The target was a CopC domain-containing protein from Actinomycetota. Its binding site lay across several strands and their adjoining loops, where hydrophobic side chains sat among charged ones, many of them basic. The binder was a 115-residue nanobody.

Target sequence: MRNLKVLLLAVGLLLSSNQIAFAHAELIKSFPVANSTLTKSPSFIQLEFGETLTTLRSKTVNSITILDSNSHKIATSKILVKKGIARVEIIDKLKLGRYSIKYRVVSADGHVLKSQFKFTLR

Starting nanobody: EVQLVESGGGLVQAGESLRLSCAASGSTDDILIMGWYRQPPGKQREGVAAIYKSGRTLYAESVKGRFAISKANAKNTVYLQMNSLRPEDTAVYYCKVYAHSEDYWGQGTQVTVSS

Predicted complex (target, then binder):
Amino acid sequence: MRNLKVLLLAVGLLLSSNQIAFAHAELIKSFPVANSTLTKSPSFIQLEFGETLTTLRSKTVNSITILDSNSHKIATSKILVKKGIARVEIIDKLKLGRYSIKYRVVSADGHVLKSQFKFTLR
Amino acid sequence: EVQLVESGGGLVQAGESLRLSCAASGSTDDILIMGWYRQPPGKQREGVAAIYKSGRTLYAESVKGRFAISKANAKNTVYLQMNSLRPEDTAVYYCKVYAHSEDYWGQGTQVTVSS
């Protein structure tokens, strides 16, 4: 009885520690949603990550860039980072078409995540 | 959590000026961005101007040089000075505040510019 309870507790701890090993600054939510189609021009890009990002705006370590279908940059605000959220504003209305969102963020523990995704405005 | 009260809309002639105000109340301790959007008749809402907590500003190309955004931090209030108004500036103007990782919107104020 006591040995079974100790074994179940030890197994539970092993399972918990294995799950911890996967926690890095990964994208868990975005607006626009990756590969989505929108019918209204987005007024911002917001990315939520699983970890706190560095707030050193600093030296250009965190960035979000939006490109149109001709690879021309769309004007945005400077990046705003708080906790696990990175955001830029898009003040002008976008033309219909396909867009790429490129980003580079650094977690507070120094992990770099650099990736991209697309969305369509029609 | 954040409540927005807009004022200053109205009917004016082309070339005239208006000043819009938006006062934020409630949970105002984490306001990072304040701004103005507009919805012209029969069109989607579009950005006009924004001001960051730092005081940095951002303007839509259609209003640069004519509109000026400002804020009074002690009052949690954002202003939009609209000069040289044109008929195409006719819209419902909305205040927006970004706080607590969310956007909060006012109810809108009508601005009508007759030719």

All structures and effects on binding described here came from computation, and none was measured. Residues are numbered sequentially along each chain, not by an antibody scheme. Each variant was built on and compared with the baseline, meaning the best design up to that point.

## Variant 1: L32M

The predicted effect of L32M on binding, judged against the baseline, was a reduction. In CDR1, Leu32 had only grazed the target's Leu80 and Lys82, while methionine settled against Leu80. That closer contact did not explain the loss, and leucine stayed.

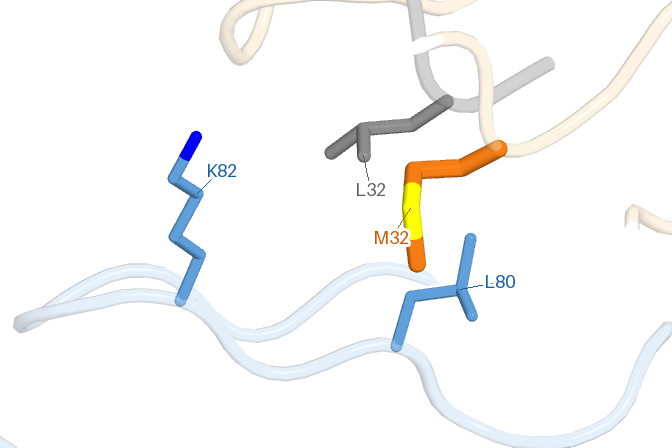
L32M beside target Leu80 and Lys82, with the old side chain in gray, the new one in orange and target residues in blue. These views use one predicted model apiece and draw its polar contacts as dashes; the text counts only contacts that most of the models share.

## Variant 2: I33D

I'd call I33D a heavy loser for predicted binding. Ile33 of CDR1 had rested against the target's Leu80 and Glu89, and with aspartate the nanobody could not be placed reliably. The replacement probably removed hydrophobic packing while bringing a negative charge near Glu89.

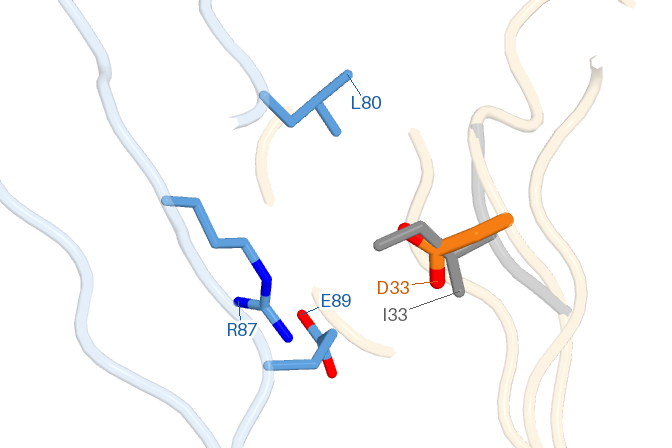
I33D laid onto the earlier design's pose, near target Leu80, Arg87 and Glu89.

## Variant 3: L32I

The short version for L32I: likely much worse binding. Leucine's light contact with target Leu80 and Lys82 gave way to an uncertain binding arrangement. Isoleucine branches closer to the backbone, so it may have disturbed the shape of CDR1.

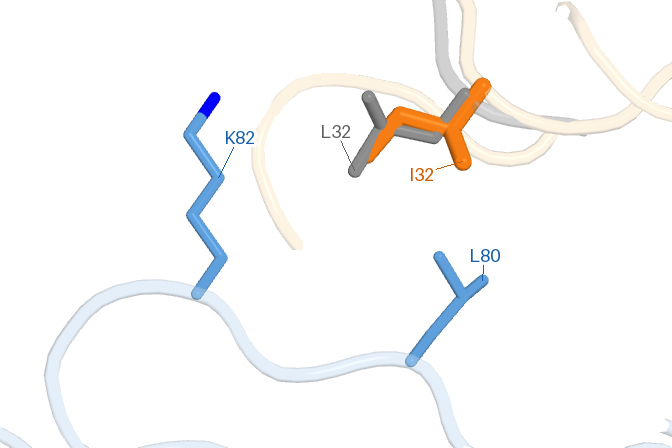
L32I near target Leu80 and Lys82.

## Variant 4: R56E

As a result of R56E, predicted affinity increased. Arg56 in CDR2 had lain against the target's Lys78, putting like charges together. Glutamate kept the packing and formed a salt bridge, and the binder's Tyr52 gained contact with target Glu89. Turning repulsion into attraction was the likely benefit, and this variant became the baseline.

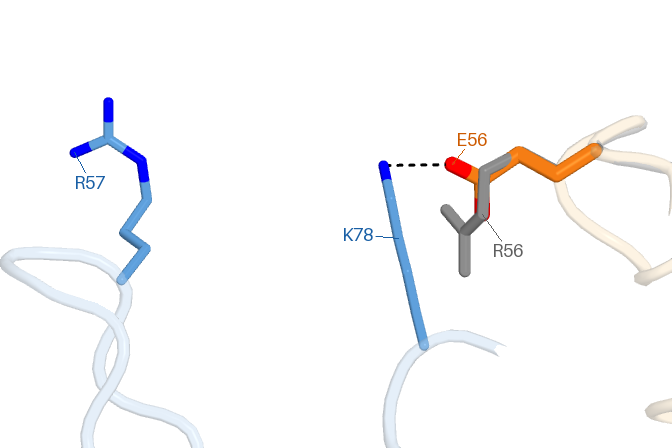
R56E with target Arg57 and Lys78.

## Variant 5: Y98S

Y98S greatly weakened modelled binding. Tyr98 in CDR3 had hydrogen-bonded to the target's Gln46 and leaned on its Leu80 and Arg87. With serine, no dependable complex emerged. Serine has a hydroxyl too, but presumably lacked the reach and broad surface of the ring.

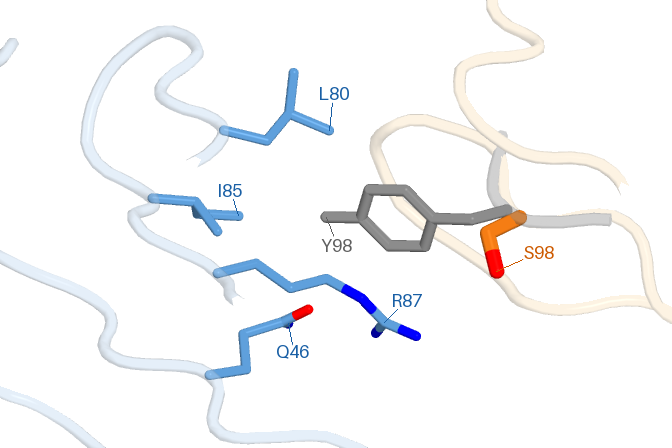
Y98S laid onto the earlier design's pose, with target Gln46, Leu80, Ile85 and Arg87.

## Variant 6: I33W

Against the baseline, the computed effect of I33W was a large reduction in binding. Isoleucine had fitted against target Leu80 and Glu89, whereas tryptophan left the nanobody's position in doubt. Hydrophobicity alone was apparently insufficient, and the indole may have been too bulky.

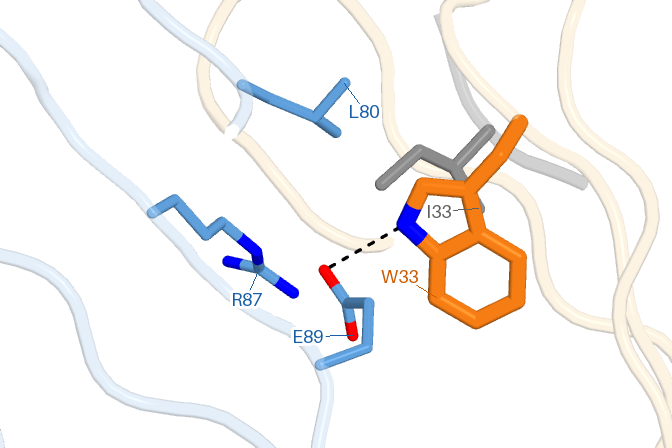
I33W beside target Leu80, Arg87 and Glu89.

## Variant 7: D29S

I'd call D29S neutral for predicted binding. Neither aspartate nor serine at this CDR1 position made a consistent contact with the target, which fitted the lack of effect. The baseline kept Asp29.

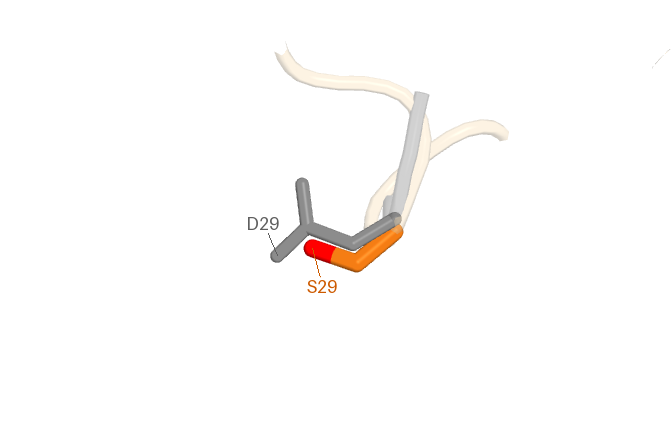
D29S, with no target residue close enough to be drawn.

## Variant 8: L58E

The short version for L58E: much worse binding expected. Leu58 in CDR2 had nestled against the target's Ser77 and Ile91, and the glutamate variant had no well-defined placement. A carboxylate was probably a poor partner for the nonpolar Ile91, since burying a charge costs it favorable contacts with water.

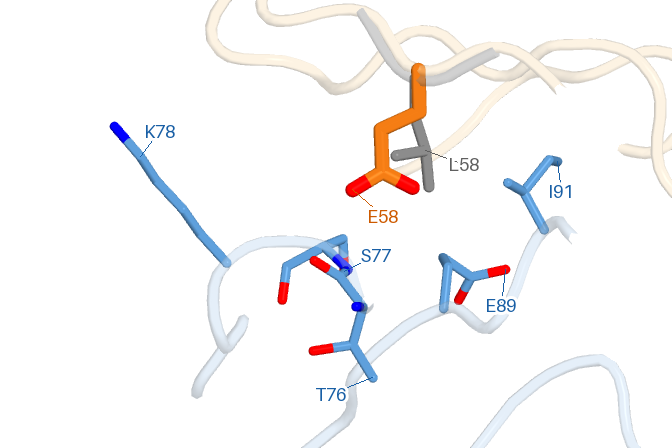
L58E laid onto the earlier design's pose, with target Thr76, Ser77, Lys78, Glu89 and Ile91.

## Variant 9: D103E

With D103E, computed affinity fell sharply. Asp103 in CDR3 had formed a salt bridge with target Arg87. Glutamate retained it and added packing against the target's Phe44 and Arg87, but also approached target Glu89, which lost its contact with the binder's Tyr52. The extra methylene may have carried the acid into a repulsion that outweighed the new packing.

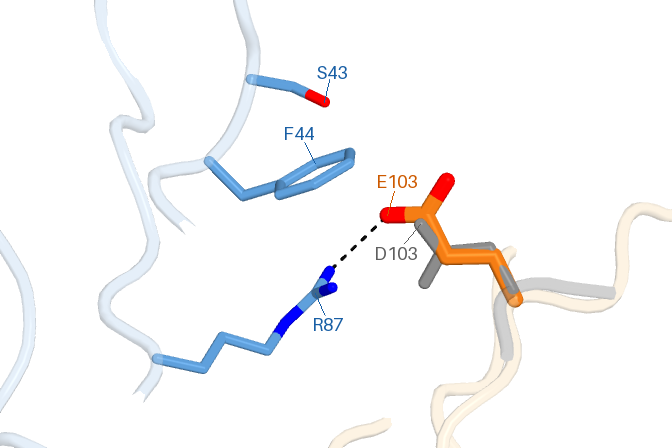
D103E with target Ser43, Phe44 and Arg87.

## Variant 10: D103S

D103S severely weakened predicted binding. Serine could not supply aspartate's salt bridge to target Arg87, and the complex became uncertain. Together with D103E, this suggested that both charge and length mattered here.

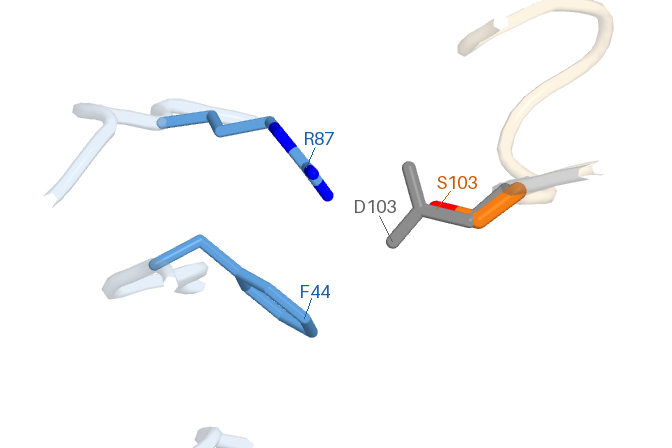
D103S near target Phe44 and Arg87.

## Variant 11: I33R

The modelled effect of I33R, relative to the baseline, was a steep drop in binding. Arginine might in principle have paired with target Glu89, but no reliable arrangement replaced isoleucine's contacts with that residue and Leu80. A long, charged side chain seemed ill suited to this spot.

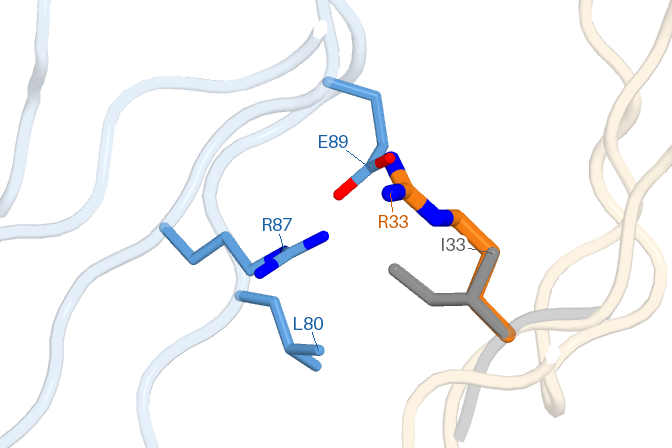
I33R laid onto the earlier design's pose, beside target Leu80, Arg87 and Glu89.

## Variant 12: K96F

I'd call K96F a loser by a wide margin for predicted binding. Lys96 in CDR3 had made a salt bridge with target Glu89 while sitting near the like charge of target Arg87. Phenylalanine removed the charge, and the nanobody found no convincing position. Loss of the bridge, the bulk of the ring, or both could have been responsible.

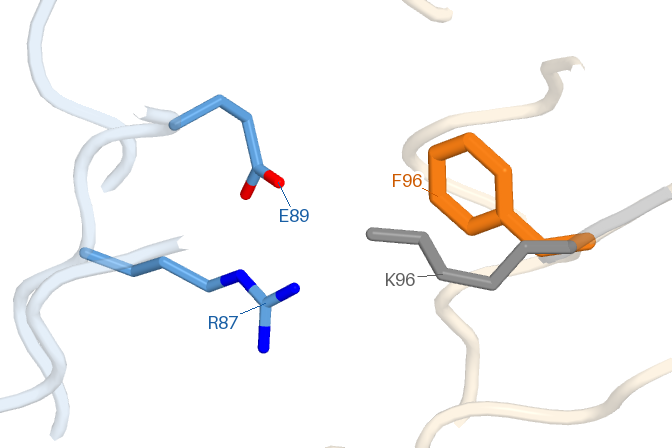
K96F with target Arg87 and Glu89.

## Variant 13: I33V

The short version for I33V: likely worse binding. Valine, a carbon smaller than isoleucine, only brushed target Leu80 and no longer reached target Glu89. The binder's Leu32 also lost its packing against Leu80. The loss was milder than with the other replacements of Ile33, consistent with suitable chemistry but too little volume.

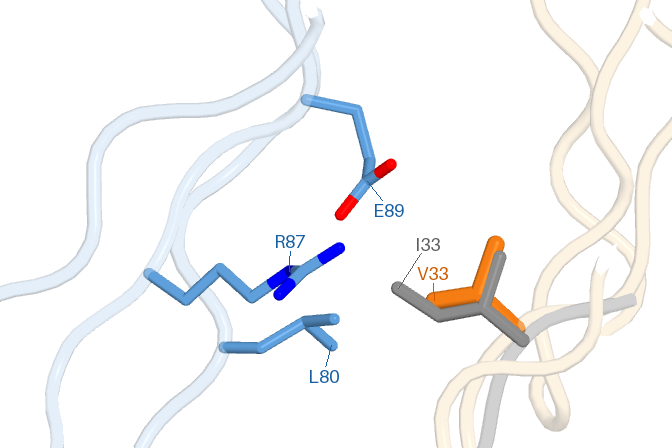
I33V near target Leu80, Arg87 and Glu89.

## Variant 14: Y52H

After Y52H, predicted affinity held roughly steady. Tyr52 in CDR2 had touched the target's Ser77 and Glu89, with hydrogen bonds to Ser77 and the Lys78 backbone. Histidine lay instead against target Lys78 and Leu80, while the binder's Leu58 gained contact with target Thr76. The exchange appeared about even, and tyrosine remained in the baseline.

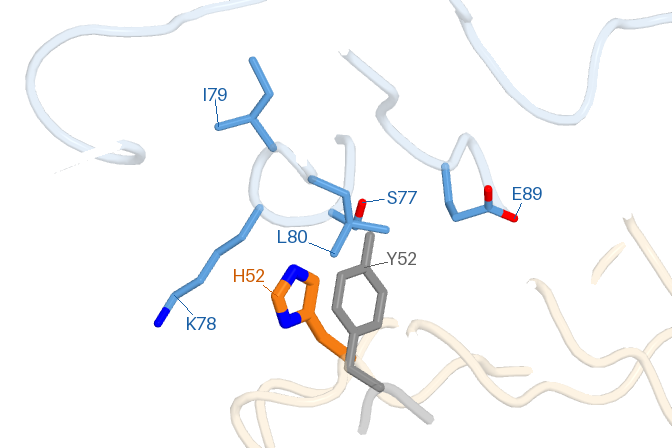
Y52H with target Ser77, Lys78, Ile79, Leu80 and Glu89.

## Variant 15: Y52D

Y52D greatly strengthened modelled binding. Aspartate gave up the tyrosine's contacts and formed a salt bridge with Lys59, on a target helix. The binder's Ser54 also hydrogen-bonded to that lysine, and its Leu58 reached target Thr76, although framework Tyr37 lost contact with target Ser43. Because the Thr76 contact had also appeared with Y52H without a net gain, engaging Lys59 was the more plausible cause. This variant, which retained R56E, became the baseline.

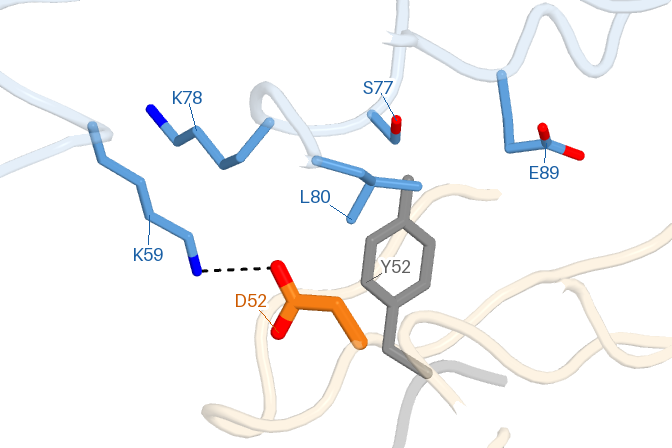
Y52D with target Lys59, Ser77, Lys78, Leu80 and Glu89.

## Variant 16: E56D

The predicted effect of E56D on binding, judged against the baseline, was neutral. In that baseline, the binder's Glu56 rested against target Lys78 but no longer showed a salt bridge. Aspartate kept the contact and added a bridge to target Lys59, perhaps of little value because the binder's Asp52 already paired with it. Glu56 was kept.

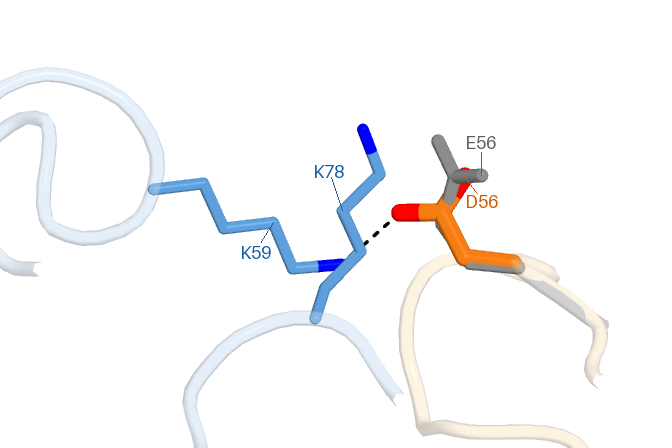
E56D with target Lys59 and Lys78.

## The final design and what the target favored

The best design was R56E+Y52D, with a confidently modelled interface and far better predicted binding than the starting nanobody.

Final nanobody: EVQLVESGGGLVQAGESLRLSCAASGSTDDILIMGWYRQPPGKQREGVAAIDKSGETLYAESVKGRFAISKANAKNTVYLQMNSLRPEDTAVYYCKVYAHSEDYWGQGTQVTVSS

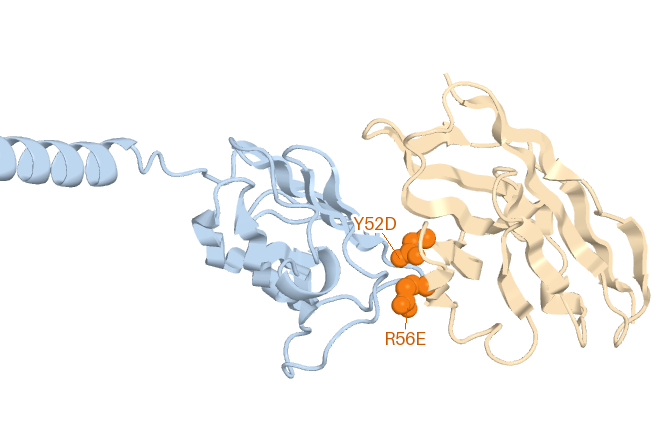
The whole final complex, with the target in pale blue, the binder in pale orange and the side chains changed by R56E+Y52D as orange spheres.

The predictions favored acidic CDR2 side chains facing the target's lysines: aspartate at binder position 52 for Lys59, supported by the binder's Ser54, and either glutamate or aspartate at position 56 beside Lys78. They also favored closely fitting hydrophobic residues, with the binder's Leu32 and Ile33 against target Leu80, and its Leu58 against target Ile91 and the stretch from Ala75 to Ser77.

In CDR3, the preferred residues were Tyr98 to span target Gln46, Leu80 and Arg87, Lys96 to pair with target Glu89, and the short Asp103 to pair with target Arg87. The binder's Asp30 bridged to target Lys82, and its Glu61 made a backbone hydrogen bond with target Asp92, but neither was varied, so their importance remained untested.

The predictions argued against charge at binder position 33, a larger or smaller side chain there, an acid at 58, methionine or isoleucine at 32, removing the ring at 98, trading the charge at 96 for a ring, and lengthening or neutralizing the acid at 103. Overall, they favored new negative charge where it met a target lysine and left the aliphatic contacts intact.